The binder covered a helix and several neighbouring loops on bacterial translation initiation factor IF-3, a surface where aromatic and basic side chains lay beside an acidic patch. The binder was a nanobody, numbered here sequentially along its chain rather than by an antibody scheme.

Target sequence: MTIAKDMMVNDGIRARELRLIDQNGDQLGVKTKAEALKVAEQADLDVVLVAPKAKPPVARIMDYGKYRFEQQKKNVKLVKNKK

Starting binder: EVQLVESGGGLVQPGGSLRLSCAASGRTSSLKTVGWFRQAPGQEREFVALIRWRSGSSDYSDSAKGRFTISRDNAKNTVYLQMNSLKPEDTGVYFCAALLRDPESEIYWGQGTQVTVSS

A model of the two together, with the target as the first chain:
């Protein structure tokens, strides 16, 4: 799954309501941002906006840190000099 | 912003062991994920291991499983990589990497520490 370049995670998500997909791929329905964050926190995971143009936007519960680390091999631009 | 300083690299014979350290400073209360990457000359940087700061759980690359162990000391804001049964293929510069909990955190990198495994 490819996350959009301007993706929003957790508190960075601006949408008030989201269609939420849990870590197992199950749809949890439309939730507020606050409800989605609570579900993710209880699982020690994150809320990641995966379809920002959908109405409502679609978000997934996933381990964002692991995703970011694993994406380093696929990114031809190394971020070593970003400060 | 967080700063990372690696240490513990060196020259070792095949089958040997090394323990790398990564000391974090700055916004360490915001650490989310810390880990290790390595890069051999002419190769892309490759994931080795990560540890989740809050839970302490870890994941490893296929090449690291069974030989390397990542751990942390929260009081010292330090992450370790214990490397056993080292092979010449493990030679490279080992970089510490960290991601903060901030929604748009960049990955922060240390300067790297050289590990050389020579027969």
């Amino acid at each position: 799954m490819t996350i959009a370049k301007d993706m929003m995670v957790n508190d960075g998500i601006r949408a008030r309501e989201l269609r939420l997909i849990d870590q197992n791929g199950d749809q949890l329905g439309v939730k507020t941002k606050a409800e989605a964050l609570k579900v993710a926190e209880q699982a020690d995971l994150d809320v990641v906006l995966v379809a920002p143009k959908a109405k409502p936007p679609v978000a997934r519960i996933m381990d964002y840190g692991k995703y970011r680390f694993e994406q380093q091999k696929k990114n031809v631009k190394l971020v070593k000099n970003k400060k | 912003e967080v700063q990372l300083v690696e240490s513990g690299g060196g020259l070792v014979q095949p089958g040997g062991s090394l323990r790398l350290s990564c000391a974090a400073s700055g916004r360490t209360s915001s650490l989310k994920t810390v880990g290790w990457f390595r890069q051999a000359p002419g190769q892309e940087r490759e994931f080795v291991a990560l540890i989740r700061w809050r839970s302490g759980s870890s994941d490893y690359s296929d090449s690291a499983k069974g030989r390397f162990t990542i751990s942390r000391d929260n009081a010292k804001n330090t992450v370790y990589l214990q490397m056993n049964s080292l092979k010449p293929e493990d030679t490279g510069v080992y970089f510490c990497a960290a991601l903060l909990r901030d929604p748009e955190s960049e990955i922060y990198w240390g300067q790297g520490t050289q590990v050389t495994v020579s027969s």

All structures and outcomes were computed, and none was tested by experiment. At the start, the binder's Thr33, Phe37, Phe47, Leu50, Ala97 and Ile107 surrounded the target's helical Phe69, while its Lys32 and Arg52 paired with the target's Asp46 and Asp63. Each step altered the baseline, meaning the best binder so far.

## Step 1: L50F and E106Y

Leu50 in CDR2 rested against the target's Lys66 and Phe69, and Glu106 in CDR3 grazed its Arg68. With this pair, predicted binding went down.

Phe50 kept the same partners, and Tyr106 lay against the target's Lys82. The binder's Leu99 and Ser105 also reached the target's Tyr64, so the contacts did not explain the decline. The baseline stayed.

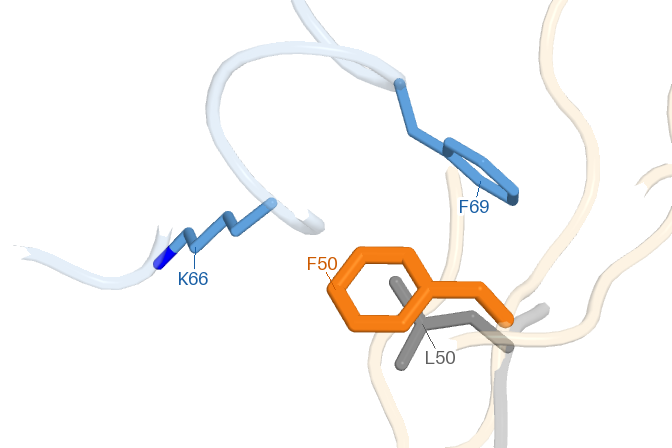
L50F beside the target's Lys66 and Phe69, with the old side chain gray, the new one orange and target residues blue. Here and below, any dashes link polar atoms that lie close in one sampled model; the discussion ignores those that don't recur across predictions.

## Step 2: L50N and S105P

Leu50 offered the target's Phe69 a nonpolar surface, while the backbone of Ser105 in CDR3 hydrogen-bonded to its Arg68. On this prediction, the substitutions would make binding much weaker.

No reliable pose emerged, and both were dropped. Asparagine is polar, and proline restricts the backbone and lacks an amide hydrogen, so either could have been responsible.

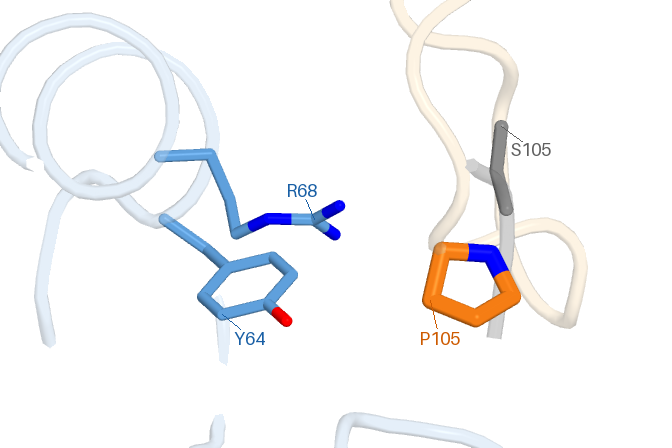
S105P near the target's Tyr64 and Arg68, with the variant laid onto the earlier pose.

## Step 3: T33L and A97L

Thr33 in CDR1 touched the target's Gly65 and Phe69, and Ala97 in CDR3 met the same ring. Once both became leucine, the binder was expected to grip more loosely than the baseline.

Its placement was uncertain, and the pair was discarded. Larger side chains may have crowded the space that received Phe69.

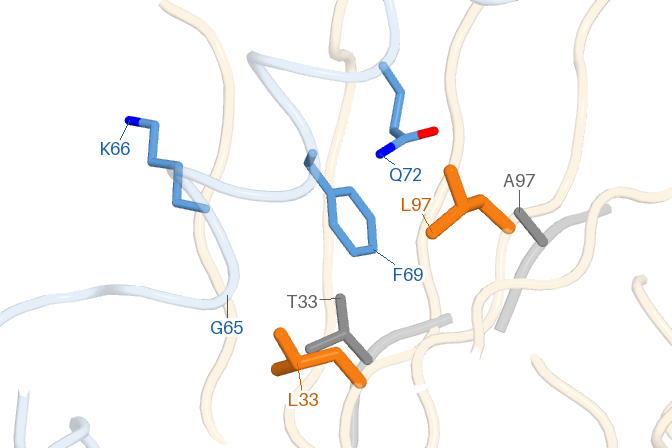
T33L and A97L around the target's Gly65 and Phe69.

## Step 4: L99F, P103V and I107V

Within CDR3, Leu99 contacted the target's Arg68, Pro103 its Asp11 and Gly12, and Ile107 its Arg68, Phe69 and Gln72. For this set, predicted binding fell sharply.

The complex could not be modelled confidently, and the baseline stood. Reshaping so much of one loop perhaps spoiled its fit against the helix.

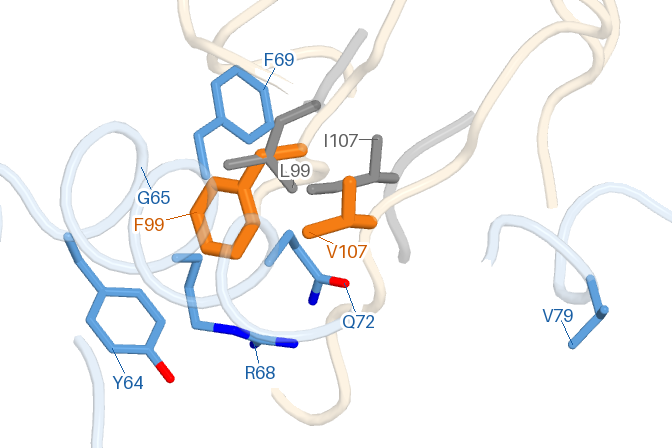
L99F and I107V facing the target's Arg68, Phe69 and Gln72.

## Step 5: R52A, A97L and I107L

Arg52 in CDR2 formed a salt bridge with the target's Asp63, though it sat near the like-charged Lys66. The binder's Ala97 and Ile107 flanked the target's Phe69. On this prediction, the substitutions would weaken binding.

No dependable pose was found, and none was kept. Losing the salt bridge and crowding the ring were both plausible causes.

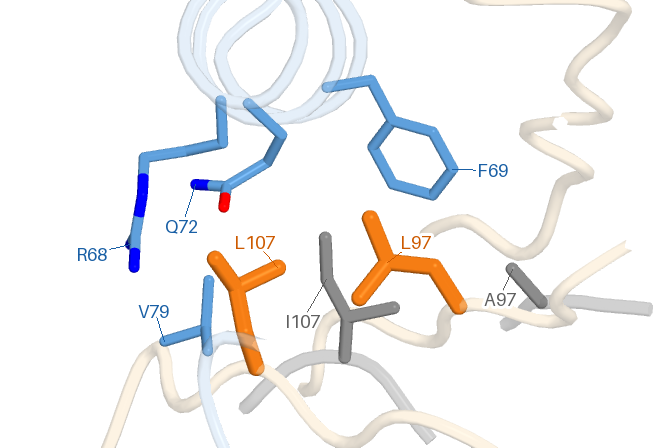
I107L and A97L near the target's Arg68, Phe69 and Gln72.

## Step 6: S55K, D59N and L99M

In CDR2, Ser55 brushed the target's Asp44 and Asp59 paired with its Lys66; in CDR3, Leu99 leaned on its Arg68. Once altered, the binder was expected to hold less tightly than the baseline.

Lys55 met the target's Asp44, Asn59 only skimmed its Asp63, and Met99 spread across its Tyr64, Gly65 and Arg68. The binder's Glu44 reached the target's Lys77, but its Phe47 left Phe69, which may have outweighed the gains. The set was dropped.

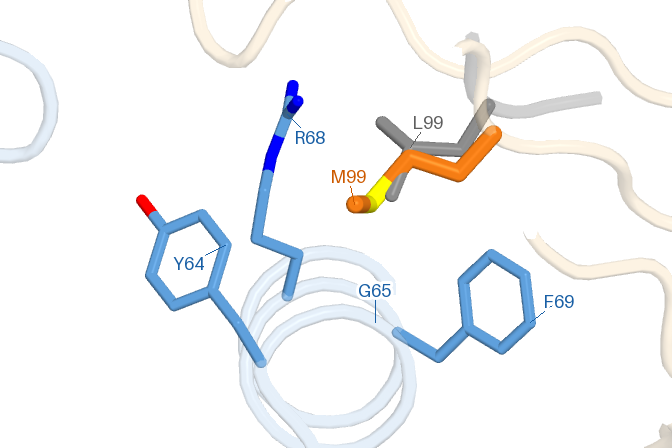
L99M beside the target's Tyr64, Gly65 and Arg68.

## Step 7: K32H, R101K and S105N

Lys32 in CDR1 formed a salt bridge with the target's Asp46. In CDR3, Arg101 had no lasting partner, and Ser105 bonded to the target's Arg68 through its backbone. With these substitutions, predicted binding went up.

His32 hydrogen-bonded to Asp46, while Lys101 remained unengaged. Asn105 kept the backbone bond, added hydrogen bonds to the target's Tyr64 and Arg68, and touched its Lys5. The binder's Leu99 also reached Tyr64. An amide can both donate and accept hydrogen bonds, which probably suited this polar site, though its share was not isolated. All three entered the baseline.

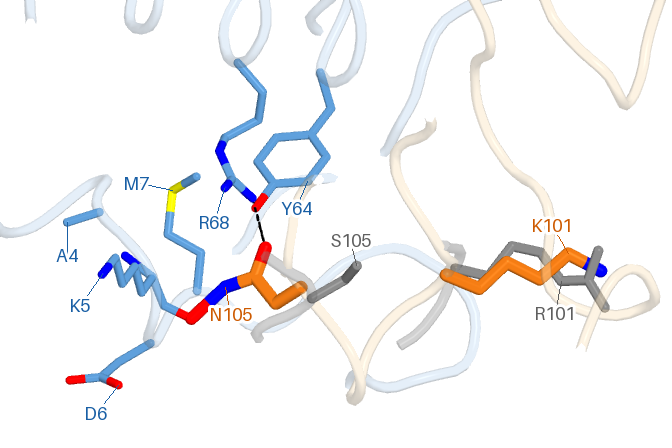
S105N and R101K with the target's Lys5, Tyr64 and Arg68, the old binder laid onto the new pose.

## Step 8: H32M, R54H and N105D

His32 bonded to the target's Asp46, and Asn105 to its Tyr64 and Arg68. Arg54 in CDR2 held the target's Asp44 by a salt bridge and its Leu45 backbone by a hydrogen bond. On this prediction, the substitutions would make binding weaker.

Met32 touched Tyr64 instead of Asp46, and His54 scarcely reached Asp44. Asp105 still bonded to Tyr64 and gained a salt bridge with Arg68. A looser hold on the acidic patch was a likely cost, and the baseline remained.

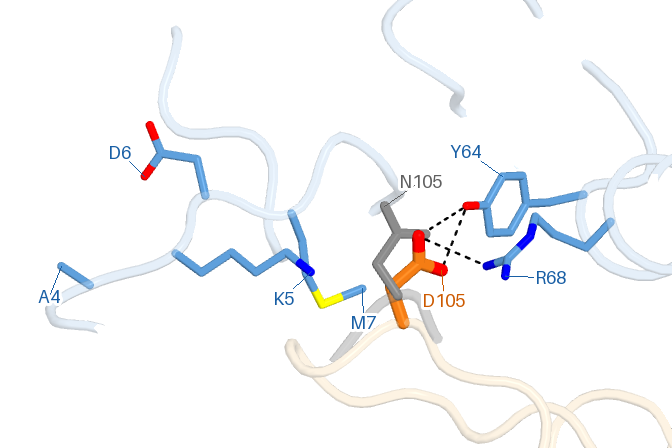
N105D near the target's Tyr64 and Arg68.

## Step 9: R54I and N105S

Arg54 engaged the target's Asp44 and Leu45, while Asn105 linked its Lys5, Tyr64 and Arg68. Once both were replaced, the modelled grip was looser than the baseline's.

Ile54 found no stable partner, and Ser105 retained only the backbone bond to Arg68. The pose shifted, and the binder's Phe37 lost the target's Gln72. Shedding polar contacts at both sites probably mattered, and neither substitution was kept.

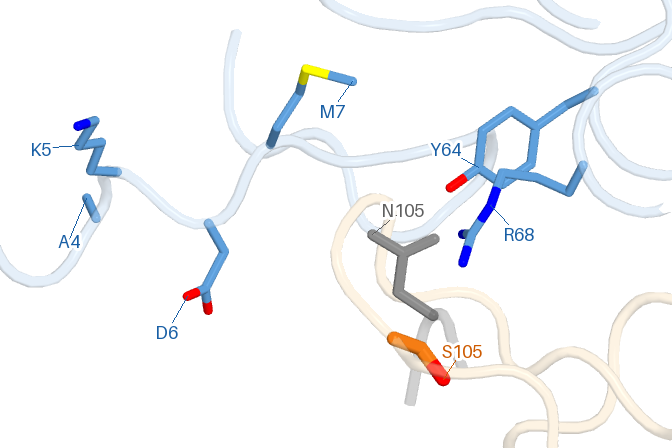
N105S near the target's Tyr64 and Arg68.

## Step 10: R52D and R54K

The binder's Arg52 and Arg54 paired with the target's Asp63 and Asp44, respectively. For this pair of substitutions, predicted binding dropped steeply.

The variant had no trustworthy pose and was set aside. Lysine preserved a positive charge, whereas Asp52 brought a negative one to the acidic patch, making repulsion a reasonable suspicion.

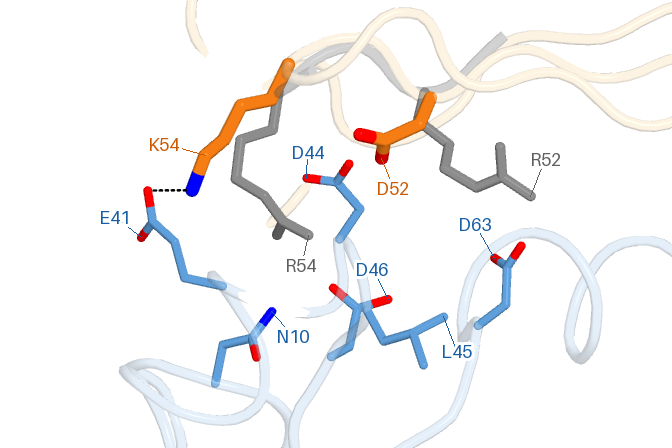
R52D and R54K facing the target's Asp44, Asp46 and Asp63.

## Step 11: H32K and D102L

His32 hydrogen-bonded to the target's Asp46, and Asp102 in CDR3 lightly touched its Met7, Met8, Val9 and Gly12. On this prediction, the pair would weaken binding.

Lys32 restored the original salt bridge, and Leu102 settled against Val9. Both contacts looked sensible, leaving the decline unexplained. The baseline was retained.

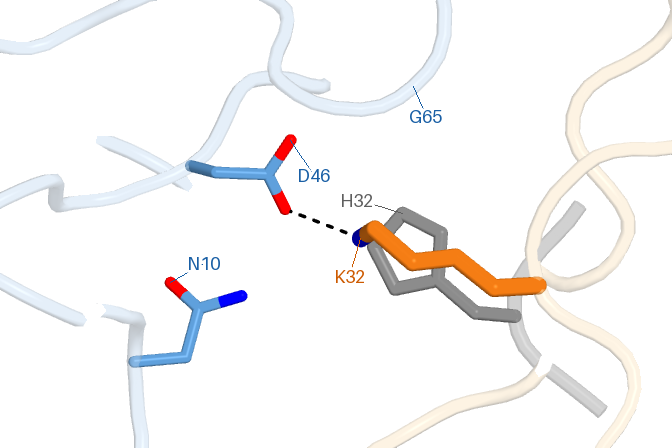
H32K beside the target's Asp46.

## Step 12: G35L, S55R and Y108S

Gly35 in CDR1 sat at the edge of the target's Phe69, Ser55 now hydrogen-bonded to its Asp44, and Tyr108 in CDR3 had no persistent contact. Once these were substituted, the binder was expected to grip far more loosely than the baseline.

No convincing pose resulted, and all were discarded. Leucine may not have fitted where glycine had left room, although the other substitutions could also have contributed.

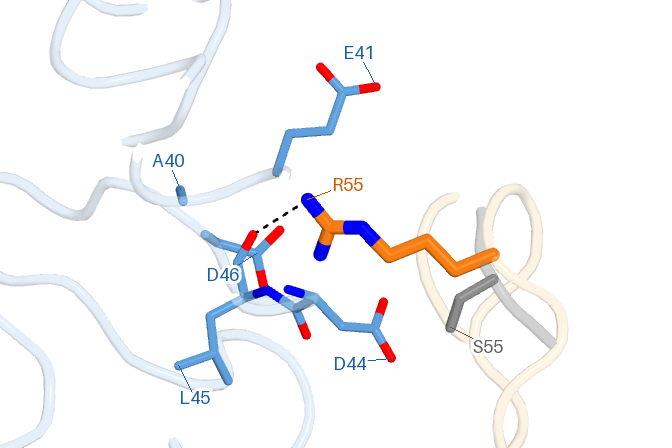
S55R near the target's Glu41, Asp44 and Asp46.

## Step 13: D59S and P103N

Asp59 paired with the target's Lys66 but lay close to its like-charged Asp63. Pro103 by now had no regular partner. With this pair, predicted binding rose.

Ser59 only grazed Lys66, and Asn103 made no lasting contact. The binder's Arg52 gained the target's Leu45, and its Leu99 traded Tyr64 for Gly65 and Phe69, while its Ser57 lost a bond to Asp44. Relief of repulsion may have helped, but neutral Asn59 had been in a poorer variant in step 6, so altered loop flexibility was another candidate. Both were carried forward.

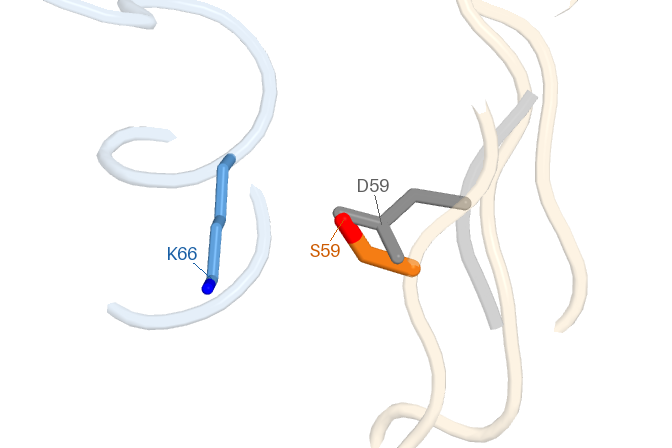
D59S beside the target's Lys66.

## Step 14: S55G and E104L

Ser55 hydrogen-bonded to the target's Asp44. Glu104 in CDR3 lay against its Val9 and Tyr64 and bonded to its Asn10. On this prediction, the pair would make binding stronger.

Leu104 gave up the hydrogen bond but kept Val9 and Tyr64, plausibly a better match for a nonpolar side chain. Gly55 hardly touched Asp44, yet the binder's Ser57 now bonded to that residue, and its Arg52 to the target's Leu45 backbone. Glycine may have let CDR2 settle closer. Both joined the baseline.

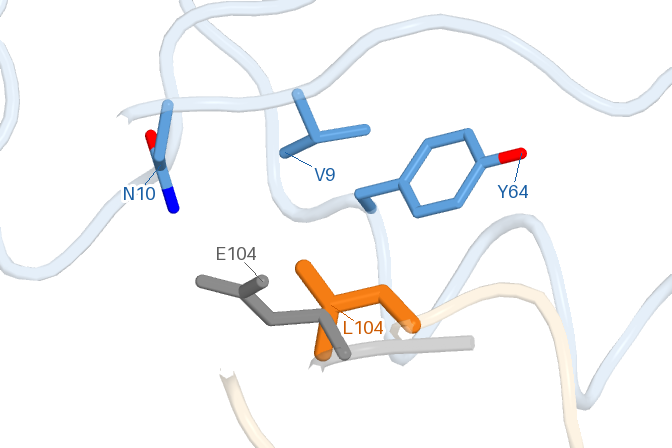
E104L with the target's Val9, Asn10 and Tyr64.

## Step 15: R52Y and S59M

Arg52 now formed salt bridges with the target's Asp44, Asp46 and Asp63 and bonded to its Asp44 and Leu45 backbone. Ser59 rested on the target's Lys66. Once both were replaced, the modelled grip was much looser than the baseline's.

Tyr52 hydrogen-bonded to the target's Asp46, Asp63 and the Tyr64 and Gly65 backbone, while Met59 touched its Asp63 and Lys66. The pose moved, costing the binder's Phe37 its contact with Gln72 and Asn105 its packing against Arg68. Neutral hydrogen bonds apparently could not replace a positive charge amid these carboxylates. Neither substitution was kept.

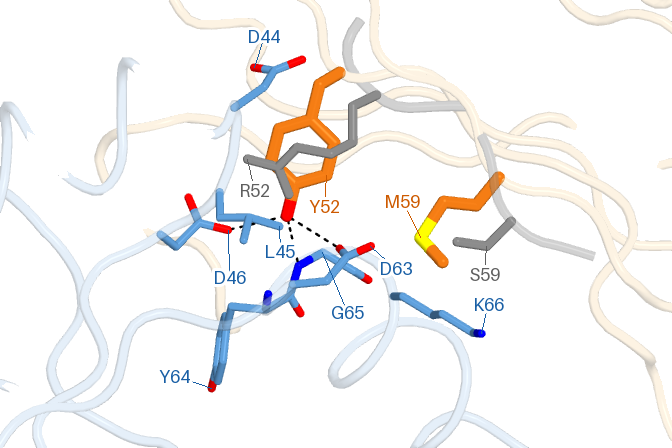
R52Y and S59M near the target's Asp44, Asp46, Asp63 and Lys66.

## Step 16: R54Y and N105D

Arg54 now paired with the target's Glu41. Asn105 touched its Asp6 and bonded to its Tyr64, Arg68 and Met7 backbone. With this pair, predicted binding stayed about level.

Tyr54 had no steady partner, and Asp105 kept only hydrogen bonds to Tyr64 and Arg68. The lost contacts seemed dispensable in this setting, cautioning against blaming position 54 alone in earlier steps. The baseline was unchanged.

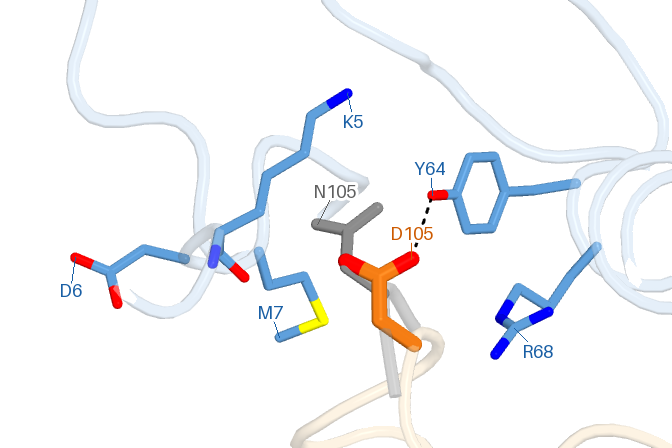
N105D with the target's Asp6, Met7, Tyr64 and Arg68.

## The resulting binder

The best design came from step 14 and carried K32H, S55G, D59S, R101K, P103N, E104L and S105N. Its modelled interface was confident, and its predicted binding was far better than at the start.

Final binder: EVQLVESGGGLVQPGGSLRLSCAASGRTSSLHTVGWFRQAPGQEREFVALIRWRGGSSSYSDSAKGRFTISRDNAKNTVYLQMNSLKPEDTGVYFCAALLKDNLNEIYWGQGTQVTVSS

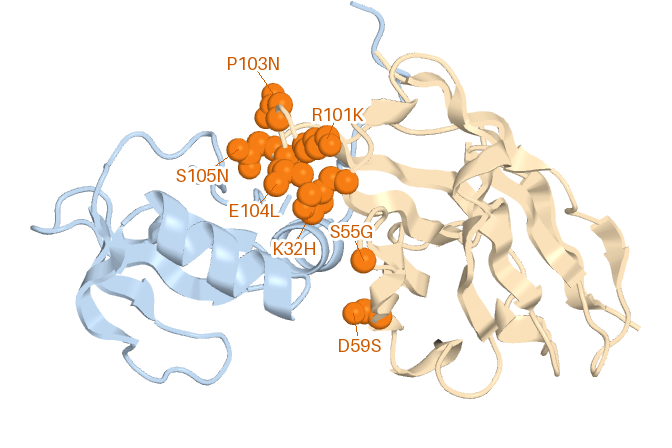
The whole final complex, with the target pale blue, the binder pale orange and side chains that differ from the start as orange spheres.

## What the target wanted

The predictions favored a close, largely nonpolar enclosure for the target's Phe69, built from the binder's Thr33, Phe37, Phe47, Leu50, Ala97, Leu99 and Ile107. At the target's acidic Asp44, Asp46 and Asp63, they favored a positive Arg52, supported by hydrogen bonds from His32 and Ser57, with small residues at binder positions 55 and 59. In CDR3 they favored nonpolar Leu104 against the target's Val9 and Tyr64, and a polar residue at 105, asparagine or possibly aspartate, bonding to Tyr64 and Arg68.

Variants that added bulk around Phe69, removed the positive charge at binder position 52 or placed proline at 105 all fared worse in the predictions. Because substitutions always came in groups, these preferences remained inferences about individual positions.